Mutations in a minibinder against FtsH

The target is the cell division protein FtsH from Planctomycetota, possibly a single domain of it.

Target sequence: MNTPERSQEICTAYHEAGHAVIALVFERPVQKVSILPDQRRLGHCELRKGVSRASQDRLEADILILLAGVVAEAIHSGTYNWTGAAMDLQSVRRLAVMRSGQGQADKLTRRLLAKTEHLLQQTRNWNAVEQIAAELIAKKSLSGRAARHYFEQMAK

Starting binder sequence: DEKYTDFQLPILIHIKILELAEKDPKEARKLFKKLIKIADEKGVTEAKKFILSNPKYKKVYDKVMEED

All structures and effects here come from comparing computed models, and none is measured.

The first mutant is Lys16Phe, at a binder lysine that forms a salt bridge with the target's Asp106. It ranks lower than the starting design, which remains the baseline. The prediction cannot place the mutant reliably, plausibly because phenylalanine offers the aspartate no opposite charge.

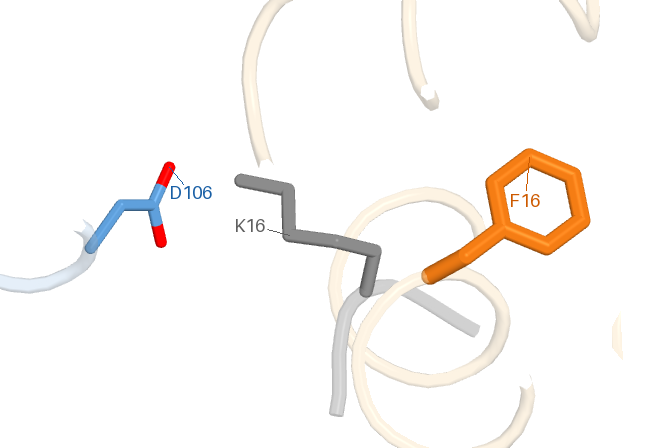
Lys16Phe is overlaid on the baseline pose near Asp106, with the old side chain gray, the new one orange and target residues blue. Each close-up shows one of several predicted models, with close polar atoms joined by dashes; the description keeps to bonds found in a majority of the models.

Ile11Val shortens a binder side chain that rests against the target's Val70, Tyr80, Leu89 and Leu113. Predicted binding is essentially unchanged, and the baseline keeps isoleucine. Valine no longer reaches Val70, and binder Lys16 stops packing against target Asp106, but the remaining hydrophobic contacts appear sufficient.

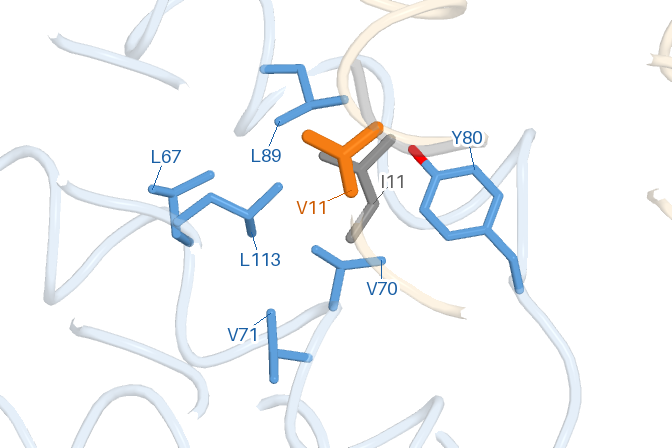
Ile11Val is shown among target Leu67, Val70, Val71, Tyr80, Leu89 and Leu113.

Pro10Leu and His14Arg come together. Both original residues touch the target's Tyr80 and Trp82, and the histidine also hydrogen-bonds to Tyr80 and meets Ala85, Ala86 and Leu89. The predicted effect is negative, with no dependable binding mode. A long, charged arginine may suit this mostly nonpolar patch poorly, though neither mutation is isolated here.

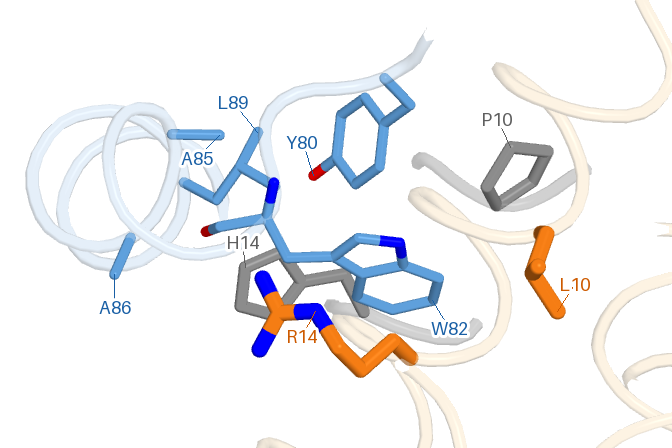
Pro10Leu and His14Arg are overlaid on the baseline pose near target Tyr80, Trp82 and Leu89.

Ile11Leu alters the binder residue between target Val70, Tyr80, Leu89 and Leu113, while Glu67Arg changes a tail residue that grazes target Arg110. The pair comes out behind in the prediction, and its placement is uncertain. Leucine's different branching might fit less well, but the charge reversal could also be responsible.

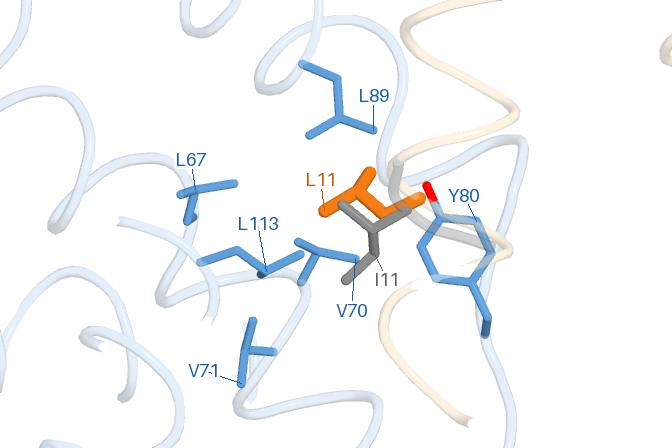
Ile11Leu is overlaid on the baseline pose near target Val70, Tyr80, Leu89 and Leu113.

His14Gln replaces the binder histidine that hydrogen-bonds to target Tyr80 and lies against Trp82, Ala85, Ala86 and Leu89. Predicted binding is reduced. No reliable complex emerges, which suggests that glutamine cannot make up for the histidine's contacts in this sequence.

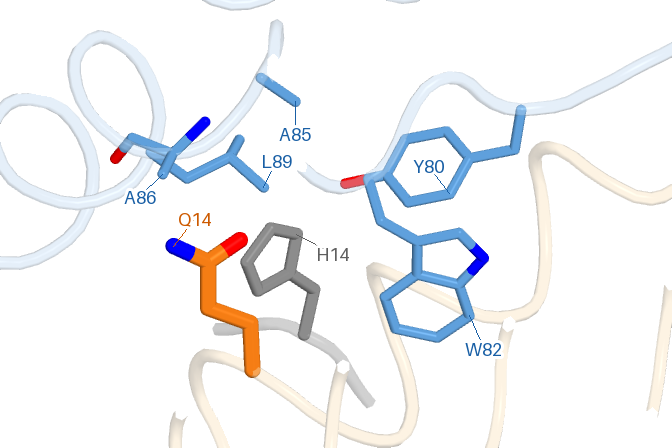
His14Gln is overlaid on the baseline pose near target Tyr80, Trp82 and Leu89.

Gln8Glu is paired with Glu19Ala. Binder Gln8 touches target Leu113 and hydrogen-bonds to Glu117, while binder Glu19 meets target Arg93, hydrogen-bonds to Gln102 and lies near Asp106. The mutant ranks lower and has no settled position. Repulsion between the new glutamate and Glu117 is a likely factor, but cannot be separated from the loss of Glu19.

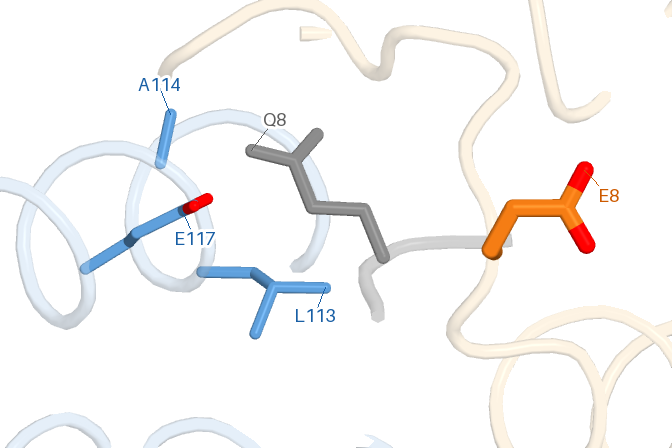
Gln8Glu is overlaid on the baseline pose near target Leu113, Ala114 and Glu117.

Glu19Phe changes only the binder glutamate beside target Arg93, Gln102 and Asp106. The predicted effect is negative, and the new contacts cannot be assigned. Putting a bulky nonpolar ring among these polar residues probably costs more than is gained by removing a like charge near Asp106.

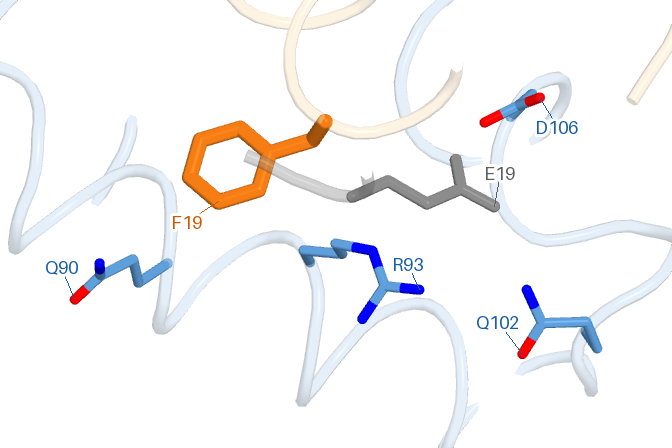
Glu19Phe is overlaid on the baseline pose near target Gln90, Arg93, Gln102 and Asp106.

Glu67Lys reverses a charge in the binder's tail, where the glutamate only brushes target Arg110. It ranks about level with the baseline and is not kept. The lysine finds no lasting partner, so the position seems peripheral. Packing against target Glu117 shifts from binder Thr5 to Gln8.

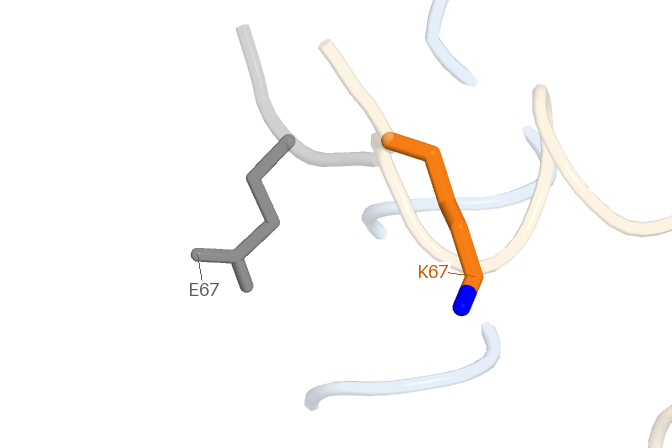
Glu67Lys is shown with the old binder overlaid on the new pose and no target residue close enough to draw.

Pro10Asp replaces the proline in the binder's first helix that leans on target Tyr80 and Trp82. Predicted binding is reduced, and the complex is poorly defined. A carboxylate is costly to strip of water, and these aromatic rings probably offer little in return.

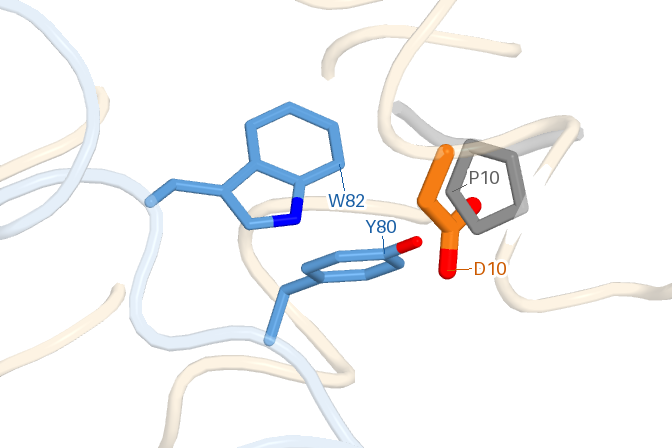
Pro10Asp is shown beside target Tyr80 and Trp82.

Pro10Met changes the same proline, together with Ile36Val in the binder's second helix, where isoleucine touches target Trp82. This mutant ranks higher and becomes the baseline. Both new residues contact Trp82, while binder Thr5 lets go of target Glu117 and binder Phe7 of target Ile75. Flexible, helix-friendly methionine may fit the tryptophan better, but the contacts do not clearly explain the gain, and neither mutation can be credited alone.

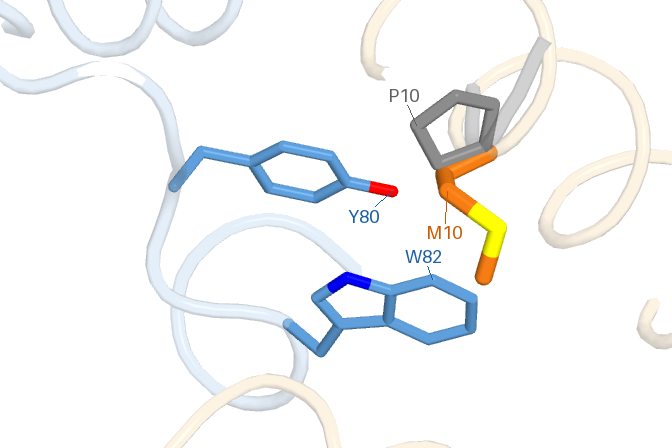
Pro10Met is shown beside target Tyr80 and Trp82.

Leu35Ile and Val64Ala alter a binder leucine resting on target Trp82 and a valine in faint contact with target Arg110. Together they come out behind in the prediction. The isoleucine still meets Trp82 and the alanine just reaches target Asp106, so the contacts leave the loss unexplained.

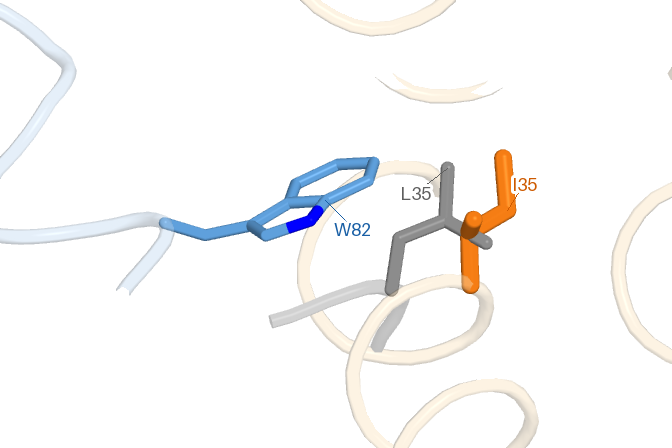
Leu35Ile is shown beside target Trp82.

His14Arg is combined with Glu19Ala. In this baseline the histidine hydrogen-bonds to target Tyr80 and touches Trp82 and Leu89, and the glutamate lies against target Arg93, near Asp106. The mutant ranks far lower and cannot be placed with confidence. Crowding by arginine and the loss of an acid beside Arg93 could each contribute.

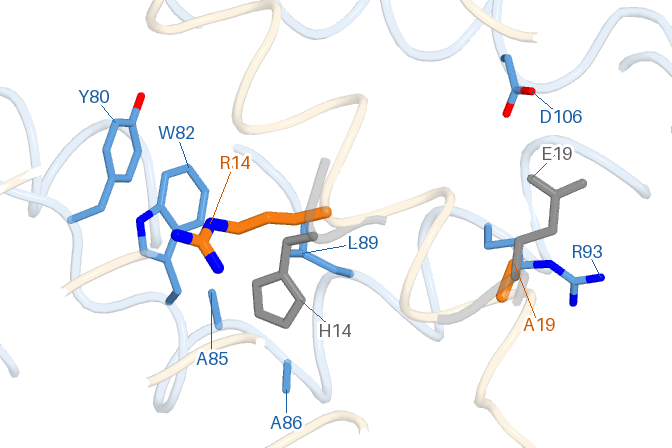
His14Arg and Glu19Ala are shown with target Tyr80, Trp82, Leu89, Arg93 and Asp106.

Leu18Tyr enlarges a binder residue that contacts target Leu89 and Gln90. Predicted binding is greatly improved, and the mutation joins the baseline. Tyrosine keeps both partners and adds target Ala86, suggesting that its ring covers this helix surface more fully. Elsewhere, binder Leu12 gains target Thr109 and binder Ile11 loses Leu89.

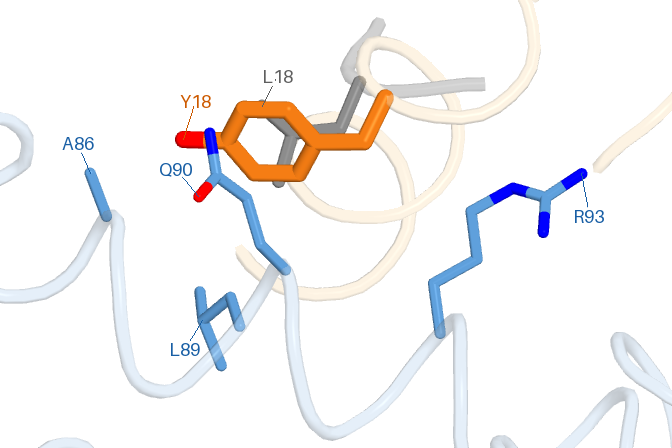
Leu18Tyr is shown with target Ala86, Leu89, Gln90 and Arg93.

Phe7Leu replaces a binder ring that sits on target Ala74. The predicted effect is about neutral, so phenylalanine stays. Leucine touches Ala74 along with the target's loop residues Gly78, Thr79 and Tyr80. Either hydrophobic side chain seems adequate, and having more neighbors does not by itself raise the rank.

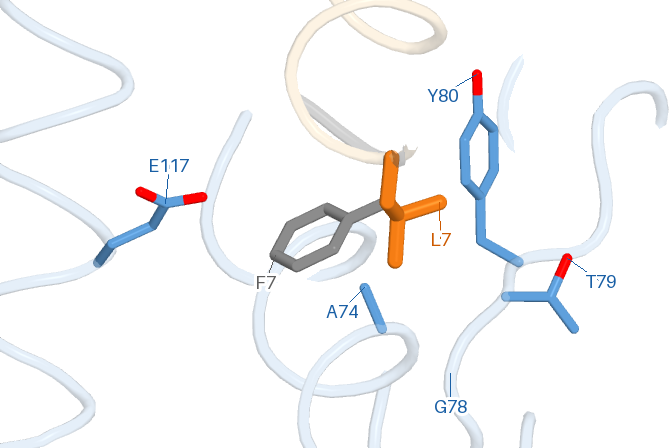
Phe7Leu is shown with target Ala74, Gly78, Thr79, Tyr80 and Glu117.

Gln8Asn shortens the binder side chain that lies on target Leu113 and hydrogen-bonds to Glu117. It comes out far behind in the prediction, with no trustworthy arrangement of the chains. Since the amide is retained, the likely problem is reach, perhaps compounded by asparagine's weaker preference for helices.

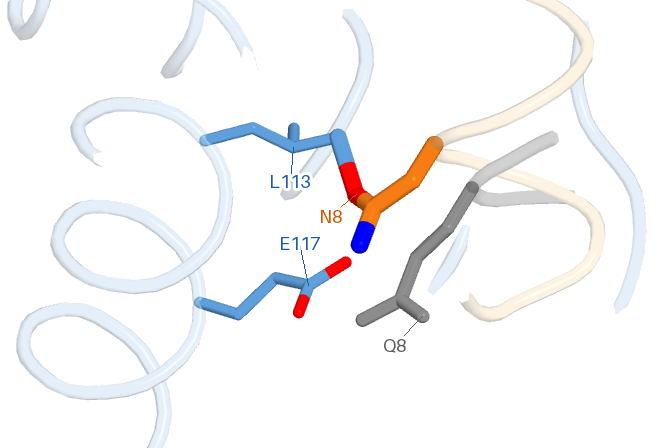
Gln8Asn is shown beside target Leu113 and Glu117.

His14Arg now appears alone, replacing the histidine that hydrogen-bonds to target Tyr80 and nestles against Trp82 and Leu89. The predicted effect is strongly negative, and the binder's position is unresolved. Arginine is thus enough to cause a loss in this baseline, presumably through its size or charge.

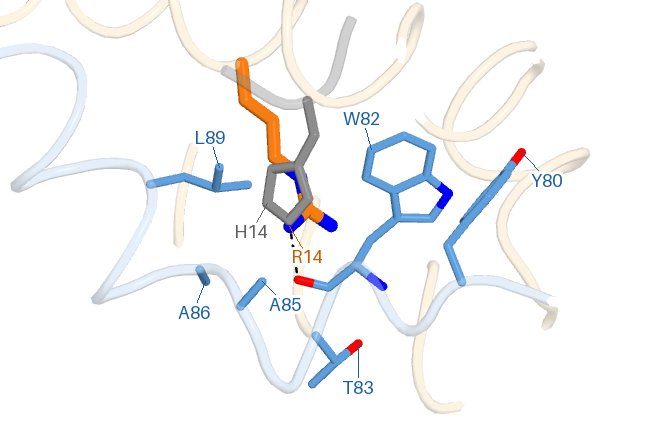
His14Arg is shown among target Tyr80, Trp82, Ala86 and Leu89.

Lys16Leu exchanges the binder lysine paired with target Asp106 for an aliphatic residue. Predicted binding is sharply reduced, and no clear interface is modelled. With both leucine and phenylalanine falling behind here, the missing salt bridge is the simplest explanation.

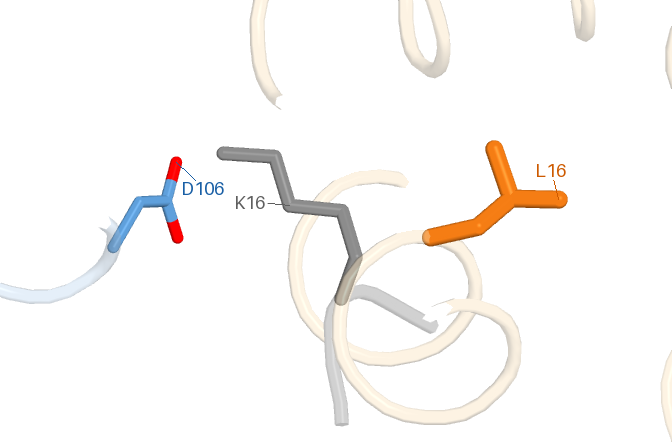
Lys16Leu is overlaid on the baseline pose near target Asp106.

His14Gln is tried again, now in a baseline carrying Met10, Tyr18 and Val36, where the histidine touches target Tyr80, Trp82 and Leu89 and hydrogen-bonds to Tyr80. It ranks far higher and is kept. Glutamine retains that bond, still contacts Trp82 and Leu89, and adds hydrogen bonds to both the side chain and backbone of Trp82. Binder Met10 and Ile11 gain backbone hydrogen bonds with Tyr80, and Ile11 regains Leu89.

These gains apparently outweigh lost packing between binder Tyr4 and target Arg110 and between binder Leu12 and target Thr109, plus a lost hydrogen bond from binder Glu19 to target Gln102. The same mutation ranks lower in the starting design, so its value depends on context. The intervening mutations may position the amide better, though which of them matters is unknown.

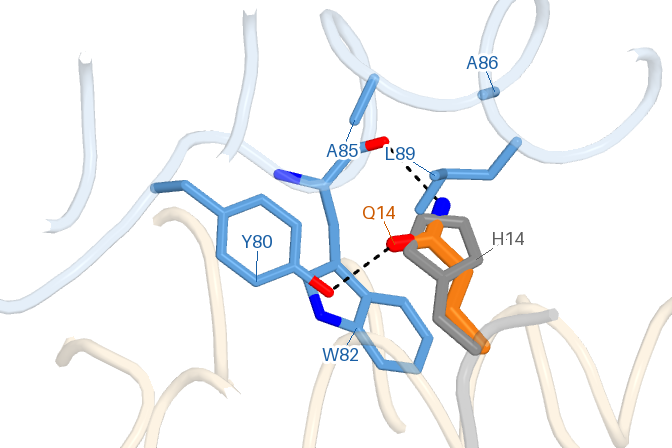
His14Gln is shown among target Tyr80, Trp82, Ala85, Ala86 and Leu89.

The best design overall carries Pro10Met, His14Gln, Leu18Tyr and Ile36Val. It ranks far higher than the start, and its interface is predicted with confidence.

Final binder sequence: DEKYTDFQLMILIQIKIYELAEKDPKEARKLFKKLVKIADEKGVTEAKKFILSNPKYKKVYDKVMEED

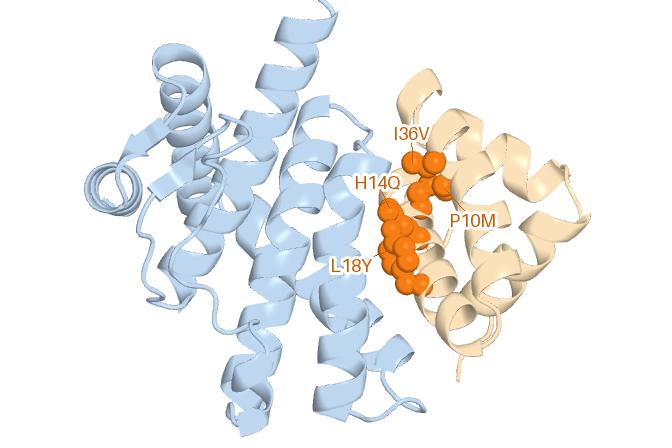
The whole final complex is shown with the target pale blue, the binder pale orange and side chains that differ from the start as orange spheres.

The predictions favor a binder whose first helix covers the target's Tyr80, Trp82, Leu89 and Leu113. On the binder, that means isoleucine or valine at 11, phenylalanine or leucine at 7, and tyrosine at 18 to extend over target Ala86. Target Trp82 is best surrounded by nonpolar binder residues, with Met10 and Val36 favored as a pair alongside Phe32 and Leu35. In that setting, glutamine at binder position 14 is preferred, hydrogen-bonding to both Tyr80 and Trp82.

Around this core, the predictions favor matched polar partners: binder Gln8 for target Glu117, binder Lys16 for target Asp106, and binder Glu19 for target Arg93, which also pairs with the untested binder Glu22. They disfavor aspartate at binder position 10, arginine at 14, a shorter amide at 8, hydrophobic replacements at 16 and phenylalanine at 19. Lysine at 67 makes little difference, and a mutation that falls behind in one sequence can be worth retesting once its neighbors change.